User: This site on the target is a chemical patchwork. Greasy helix surface sits beside acidic and basic side chains, histidines and polar loops, so a binder must bury nonpolar groups without stranding charges. The target is an N-acetylmuramoyl-L-alanine amidase from Alphaproteobacteria, and the binder is a 94-residue minibinder that docks with two helices.
Target sequence: MIPSILLDIAVLKPRVEMDRRELGQSLSLNVEMIEQGRPNRKGTLISPSYITIHNTSNDHPGADAAAHSRFVRDKGYYLWNGEKLYVSWHYTVDDRRVIKHLPVNEHAIHAGPANRQSIAIEICMHAENDQAAANARATRLVAALMHDLGIPAGNVVPHKHWTGKNCPVLLLSGFEAFRDEAEDIRSSIETSPLETLGEDNLVTREEKDNFGVPDQIAESAEPDDHDSHEKIAESLSEFLENERS
Starting binder sequence: SQEAFDDLQIELEDVIHQMKRYKRARRLARRASGGGEPSPADQANLAYLKENLLEAVEDYLEAFQDFQRARAGNTDGRPERAAERAARRERRHQ

Modelled complex:
Amino acid sequence: MIPSILLDIAVLKPRVEMDRRELGQSLSLNVEMIEQGRPNRKGTLISPSYITIHNTSNDHPGADAAAHSRFVRDKGYYLWNGEKLYVSWHYTVDDRRVIKHLPVNEHAIHAGPANRQSIAIEICMHAENDQAAANARATRLVAALMHDLGIPAGNVVPHKHWTGKNCPVLLLSGFEAFRDEAEDIRSSIETSPLETLGEDNLVTREEKDNFGVPDQIAESAEPDDHDSHEKIAESLSEFLENERS
Amino acid sequence: SQEAFDDLQIELEDVIHQMKRYKRARRLARRASGGGEPSPADQANLAYLKENLLEAVEDYLEAFQDFQRARAGNTDGRPERAAERAARRERRHQ
């Protein structure tokens, strides 16, 4: 009786309007960008149609968002069989903050086929992390990105989707619930992306307006030598491959 | 050669033009839909303009290959390819 009554009341409650500005404030967003031109940030532009969820796979004490921010900005690679394997991602999330490292319109090195079509989110899993709070912050981040960029819930996927890797290790068993919670939050947002885009630093108007466009072309540089055109041709060839695949 | 380089610059300018055209149309469609899914008419227009952009990029990459060939001493077929690109550019400006 009591559980049935509570369920009936919950179904009848009116939906509460979600303000995109308040949602963004709840993220506690910091911006700590990888320097342009580093080996893990080549600047290739993308039109992100997916959001890919990762765990950092580091459960040592102190391996929080700030630690991962320093790693991805200062080093940005792991050694594998004696060779550097470069990595990068757009956002790190822990129980206290979100840190942005790349513009959403640049590719990241995170999951092979996803690199040129997806935003990458790394959720921390260090020993002292409040994992439920970190996961909740990640759902709010995903909801805000889905809202701002028009990415459907069906395109919110785990790393495993792309490569088969058992990642995100802490969320795979509950991934549909994670996705559903993000969609519930996104659907409650009553403000238009046109009204709020660029008010915080989560997704800038410049990023959304320059999907798949090399910075040199968008910034009105006028190339007048072979080296500039070679760089432009490489960028446009990658863009074309992504759009025609 | 200077002619091949001039062709390359012409195609780059059209890529920039088509990007601006596509980006503007995306912005206007999002305003009209309030940030939701664009109307069927806007979806068709965006697909058309996106194809124009992709075609302009293909033309630029072809012109870049022509420029590389010309630097290696091969200008075979370049004037014909440049004329075909010009015709496609003219159609895109409709």
What are the reported effects based on?

Reply: Everything here is computed, not measured: each effect rests on how a structure prediction model scores the interface, and the structures are models too. Whether any design really binds is unknown.

User: Begin late in helix 2 with R71S. What does Arg71 do there?

Reply: It hydrogen-bonds to the target's His226 and packs against it. The substitution is predicted to leave binding essentially unchanged, so the starting design remains the working design. Ser71 has no steady contact, but the binder's Phe64 now packs on His226, which may make up for the loss.

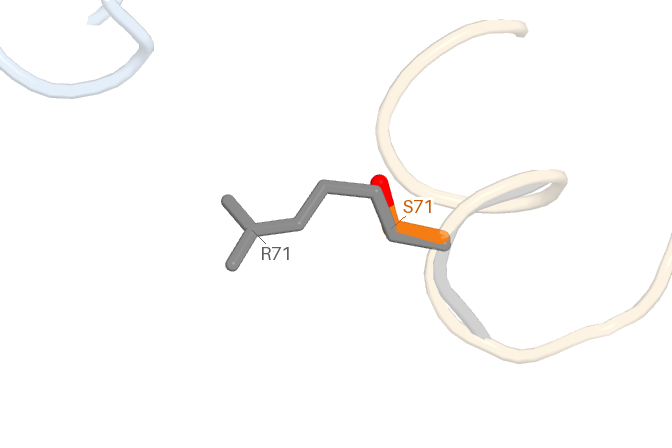
R71S, with the old side chain in gray and the new one in orange; no target residue, which would be blue, is close enough to be drawn. The close-ups each come from a single predicted structure, whose polar contacts are dashed; the text goes by what most predictions agree on, which may be fewer bonds.

User: Next, K23Q in helix 1 together with K50R in helix 2. Lys23 hydrogen-bonds to target Asn210, while Lys50 packs on Glu243 and forms a salt bridge with it.

Reply: The pair is computed to be neutral, and neither substitution is kept. Gln23 loses the Asn210 contact. Arg50 keeps the salt bridge and adds a hydrogen bond to the backbone of Glu243, though it also sits near the like-charged Arg244. The pose shifts as well, so the separate effects can't be read, but a positive charge at position 50 still finds its acidic partner.

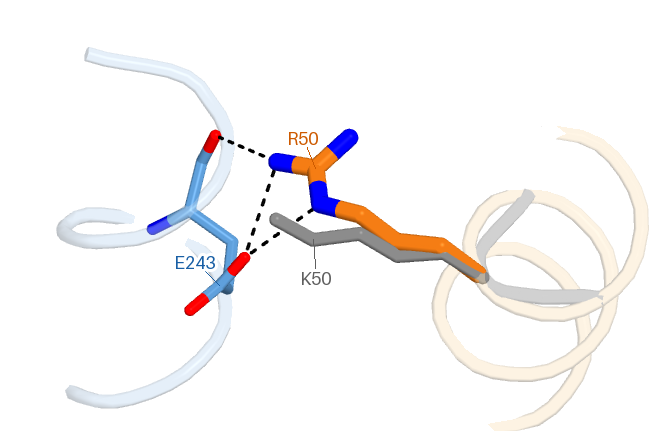
K50R beside the target's Glu243.

User: What about K23E alone, which reverses the charge at that helix 1 position and puts the Asn210 hydrogen bond at risk?

Reply: It is predicted to strengthen binding, plainly, and it joins the working design. The contacts don't explain why. Glu23 touches nothing steadily, and the pose shifts: Gln9 and Leu12 lose contacts with Pro223, while Asp6 gains a salt bridge with target Arg116.

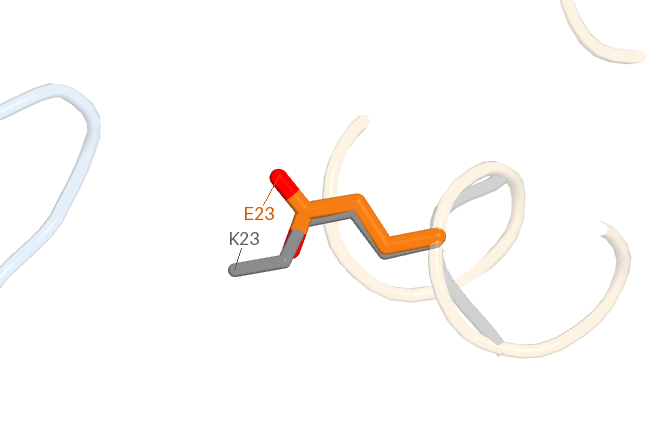
K23E in the shifted pose, with no target residue close enough to be drawn.

User: Now two changes in helix 2, E51Y and F67K. Glu51 forms a salt bridge with target Arg244, and Phe67 has no steady contact in the working design.

Reply: Together they are predicted to destabilize the complex severely, and the working design stays as it was. The model no longer places the binder with confidence, so there are no new contacts to trust. Tyr51 can't supply the negative charge that pairs with Arg244, which may contribute, but the blame can't be divided between the two.

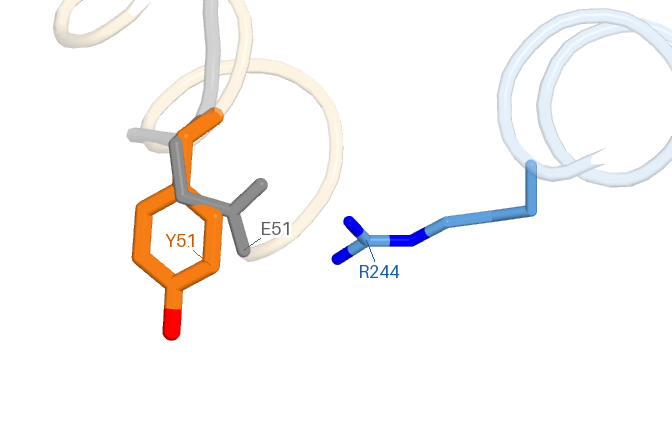
E51Y near the target's Arg244, with the variant laid onto the earlier pose.

User: Back to helix 1, with M19N and R26W together. Met19 packs on target Trp80, and Arg26 touches nothing steadily.

Reply: This design is expected to be a plainly stronger binder, and both substitutions are carried forward. Asn19 packs on Val213 and hydrogen-bonds to its backbone. Trp26 packs on Leu45, Asn105, Glu206 and Asn210, and hydrogen-bonds to Glu106. The pose shifts too, restoring contacts with Pro223 but losing those with Arg116. A broad aromatic ring plausibly suits this mixed pocket, though neither change is tested alone.

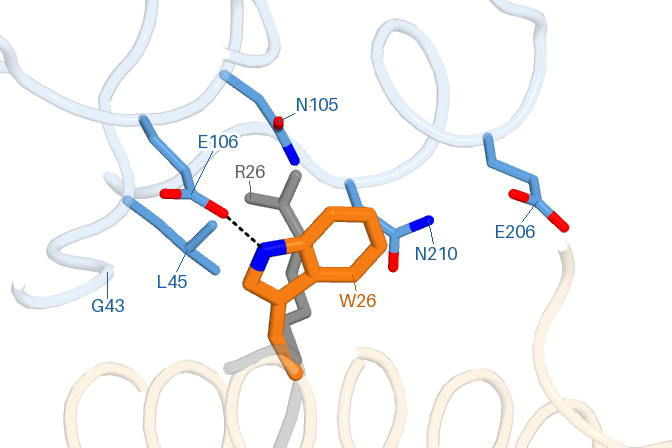
R26W among the target's Gly43, Leu45, Asn105, Glu106, Glu206 and Asn210.

User: L8T, near the start of helix 1, swaps a greasy side chain for a smaller, more polar one. Leu8 packs on target His229.

Reply: Binding is predicted to stay about level, and Leu8 is retained. Thr8 still packs on His229, so the contact may not need a large nonpolar group.

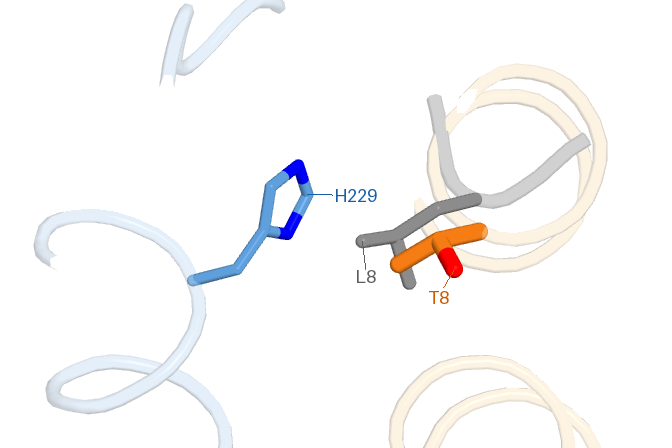
L8T against the target's His229.

User: Then E23R with R31G, both in helix 1. Glu23 now packs on target Thr44 and Leu45, and Arg31 only grazes Gln36.

Reply: The combination is predicted to weaken binding, so neither substitution is kept. Arg23 holds on to Leu45 but not Thr44, Gly31 has no steady contact, and Trp26 loses Asn105 and its hydrogen bond to Glu106. One possible factor is charge, since the target's basic Arg41 and Lys42 lie in the same loop as Leu45. The pair doesn't show which change matters more.

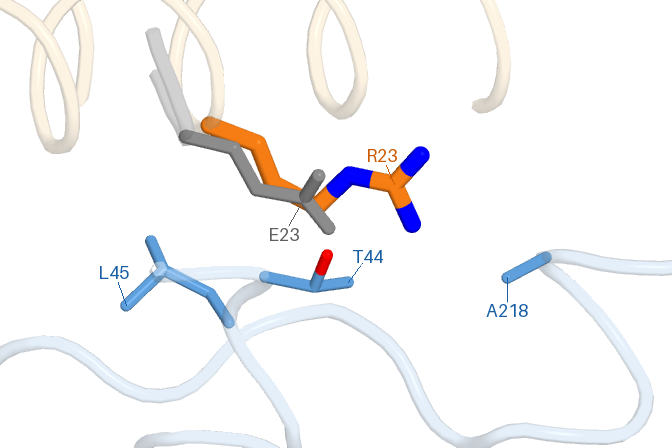
E23R near the target's Thr44, Leu45 and Ala218.

User: In helix 2, E58Q removes a charge but keeps a similar size. Glu58 packs on target Leu240 and forms a salt bridge with Arg244.

Reply: The change is computed to be neither favorable nor unfavorable, and Glu58 stays. Gln58 still packs on Leu240 but gives up the salt bridge. Glu51 also pairs with Arg244, which may soften the loss.

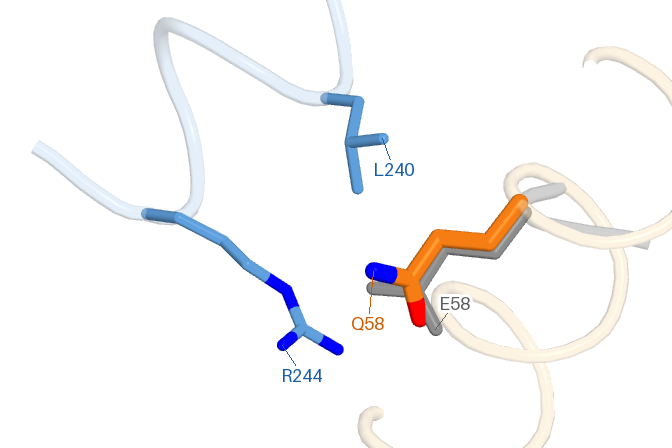
E58Q beside the target's Leu240 and Arg244.

User: Position 23 again, this time E23T alone. That tests a small, uncharged side chain where Glu23 packs on Thr44 and Leu45.

Reply: It is computed to be unfavorable, by a plain margin, and Glu23 remains. Thr23 packs on the same two residues, so lost packing doesn't explain the result. The missing negative charge is the likelier reason, given the basic residues in that target loop.

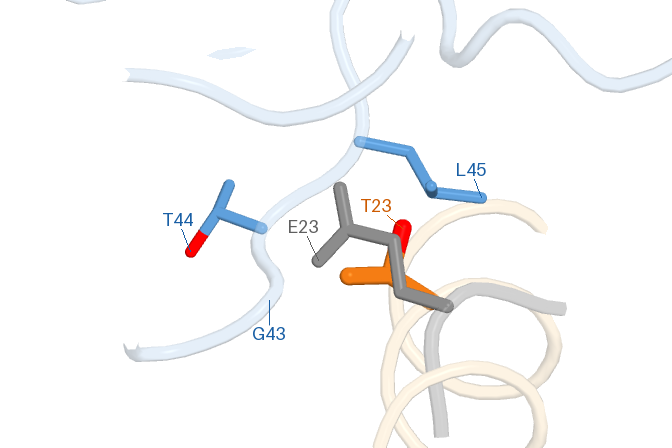
E23T at the target's Gly43, Thr44 and Leu45.

User: What does K50F do in helix 2? Lys50 packs on and forms a salt bridge with target Glu243, and hydrogen-bonds to the backbone of Phe211.

Reply: It is predicted to diminish binding greatly, and the working design keeps Lys50. The model finds no trustworthy placement for this variant, so its contacts can't be read. Phenylalanine has no charge to offer Glu243, which probably contributes.

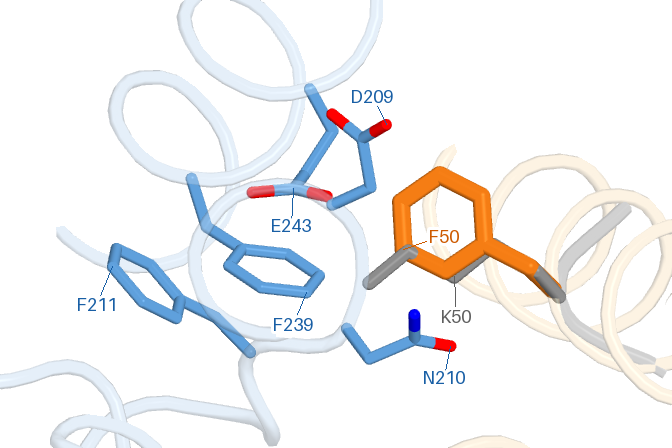
K50F near the target's Asp209, Asn210, Phe211, Phe239 and Glu243, with the variant laid onto the earlier pose.

User: F64Y, also in helix 2, adds a hydroxyl to an aromatic ring. Phe64 packs on target His226, His229, Glu230 and Ala233.

Reply: The design is expected to be neither a stronger nor a weaker binder, so Phe64 is retained. Tyr64 keeps all of those contacts except His226. Preserving the aromatic ring probably preserves most of the packing.

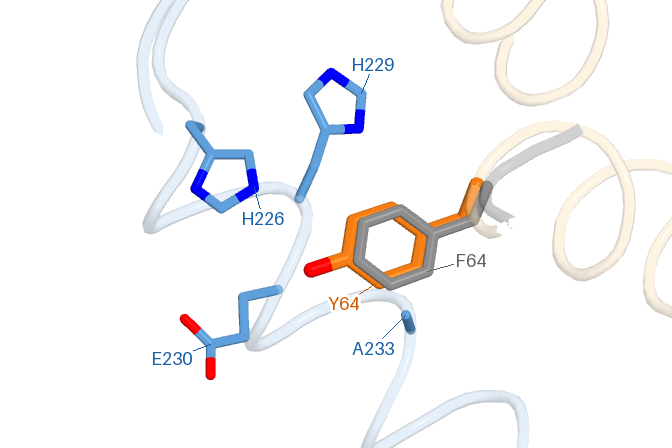
F64Y against the target's His226, His229, Glu230 and Ala233.

User: Q68N shortens a polar side chain in helix 2. Gln68 makes only slight contact with target His226.

Reply: No real change in binding is predicted, and Gln68 stays. Asn68 gains a hydrogen bond to His226, but Tyr60 loses its packing on His229, so the two may offset each other.

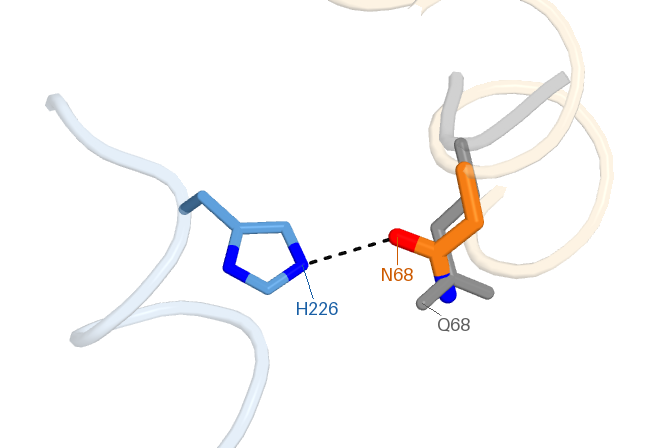
Q68N beside the target's His226.

User: Consider F5E and R31K together in helix 1. Phe5 packs on target Asp224 and His229, while Arg31 grazes Gln36.

Reply: The pair is predicted to have little effect, and neither substitution is adopted. Glu5 has no steady contact, Lys31 still only grazes Gln36, and Gln9 loses its hydrogen bond to the backbone of Pro223. Phe5 may add little at this edge, though the pairing leaves that uncertain.

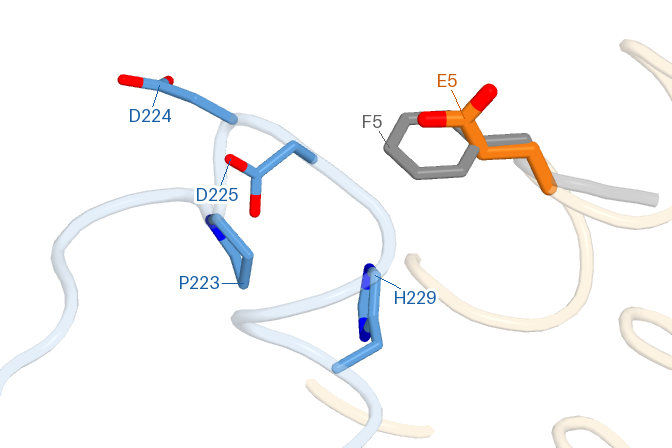
F5E near the target's Pro223, Asp224, Asp225 and His229.

User: I16M trades one nonpolar side chain for another in helix 1. Ile16 lightly touches target Ile217.

Reply: The complex is predicted to be neither stabilized nor destabilized, and Ile16 remains. Met16 makes the same light contact, as might be expected from two greasy side chains.

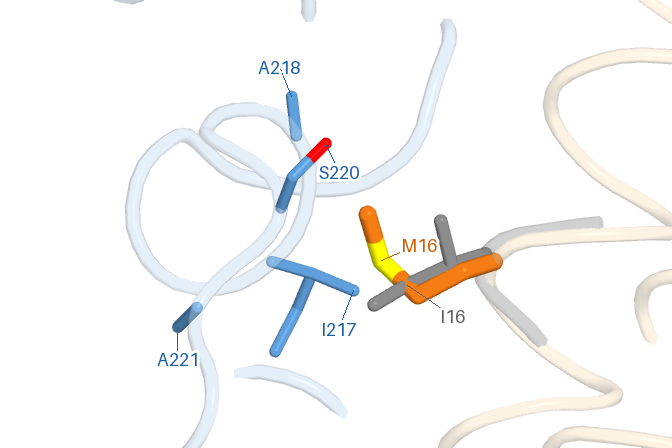
I16M near the target's Ile217, Ala218, Ser220 and Ala221.

User: Y22L looks risky. In helix 1, Tyr22 packs on target Leu45 and Asn210, and hydrogen-bonds to Asn210 and to the backbone of Asp209.

Reply: Even so, it is predicted to boost binding by a large margin, and Leu22 enters the working design. Leu22 keeps only the Leu45 contact, while Trp26 gains packing on Pro103 and Glu207. The smaller, nonpolar side chain may suit Leu45 and leave Trp26 more room.

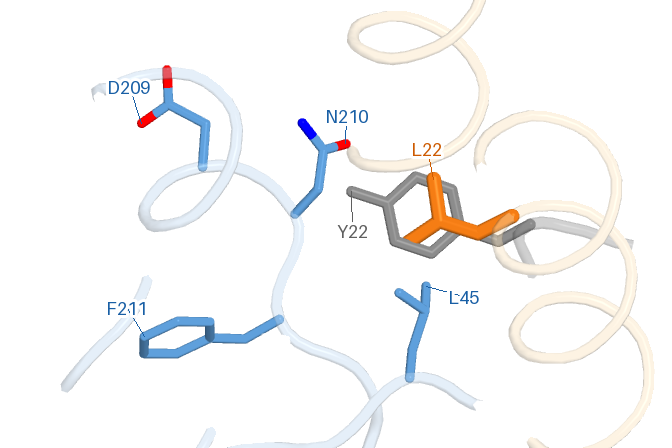
Y22L among the target's Leu45, Asp209, Asn210 and Phe211.

User: And L12Y, in the same helix? Leu12 packs on target Pro223 and Ile232.

Reply: It is predicted to make no meaningful difference, so Leu12 stays. Tyr12 keeps both contacts and adds His229, suggesting that this spot accepts either a greasy or an aromatic side chain.

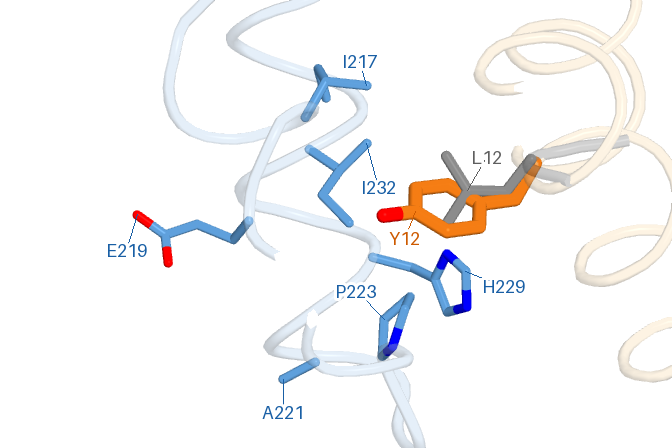
L12Y near the target's Ile217, Glu219, Ala221, Pro223, His229 and Ile232.

User: Which design stands as the overall best?

Reply: It is the working design carrying K23E, M19N, R26W and Y22L, predicted to be a far stronger binder than the start.
Final binder sequence: SQEAFDDLQIELEDVIHQNKRLERAWRLARRASGGGEPSPADQANLAYLKENLLEAVEDYLEAFQDFQRARAGNTDGRPERAAERAARRERRHQ

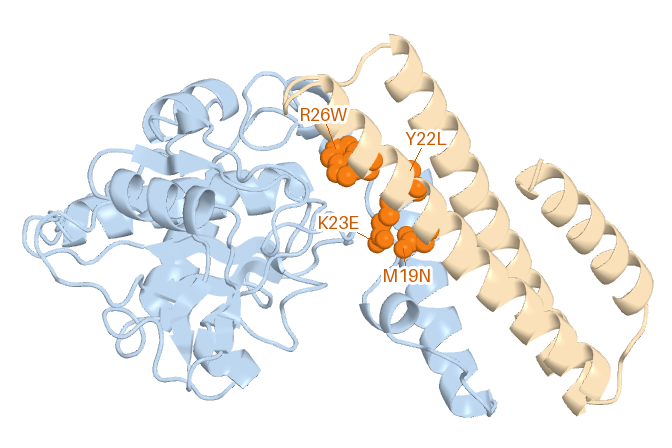
The whole final complex, with the target in pale blue, the binder in pale orange and the substituted side chains as orange spheres.

User: So what does this target want from a binder?

Reply: The predictions favor a helix 1 that offers Glu at 23, Leu at 22 and Trp at 26, all packing around the target's Leu45. Glu23 has the clearest support, since Thr alone is predicted to be worse, as is Arg paired with R31G. Trp26 makes the broadest contacts, but its benefit is not separated from that of Asn19.

In helix 2, position 50 favors a positive charge facing Glu243. Leu54, Val57, Tyr60 and Leu61 cover the greasy surface from Ile232 to Leu240; they are never varied, so their importance is inferred from contacts alone. Glu51 pairs with Arg244, but its only test is tied to F67K.

Positions 8, 12, 16, 58, 64, 68 and 71 tolerate the single changes tried. What the predictions advise against is Phe at 50, losing the acid at 23, and E51Y combined with F67K. Nor should hydrogen bonds simply be counted: Y22L gives up several and is still predicted to bind far better.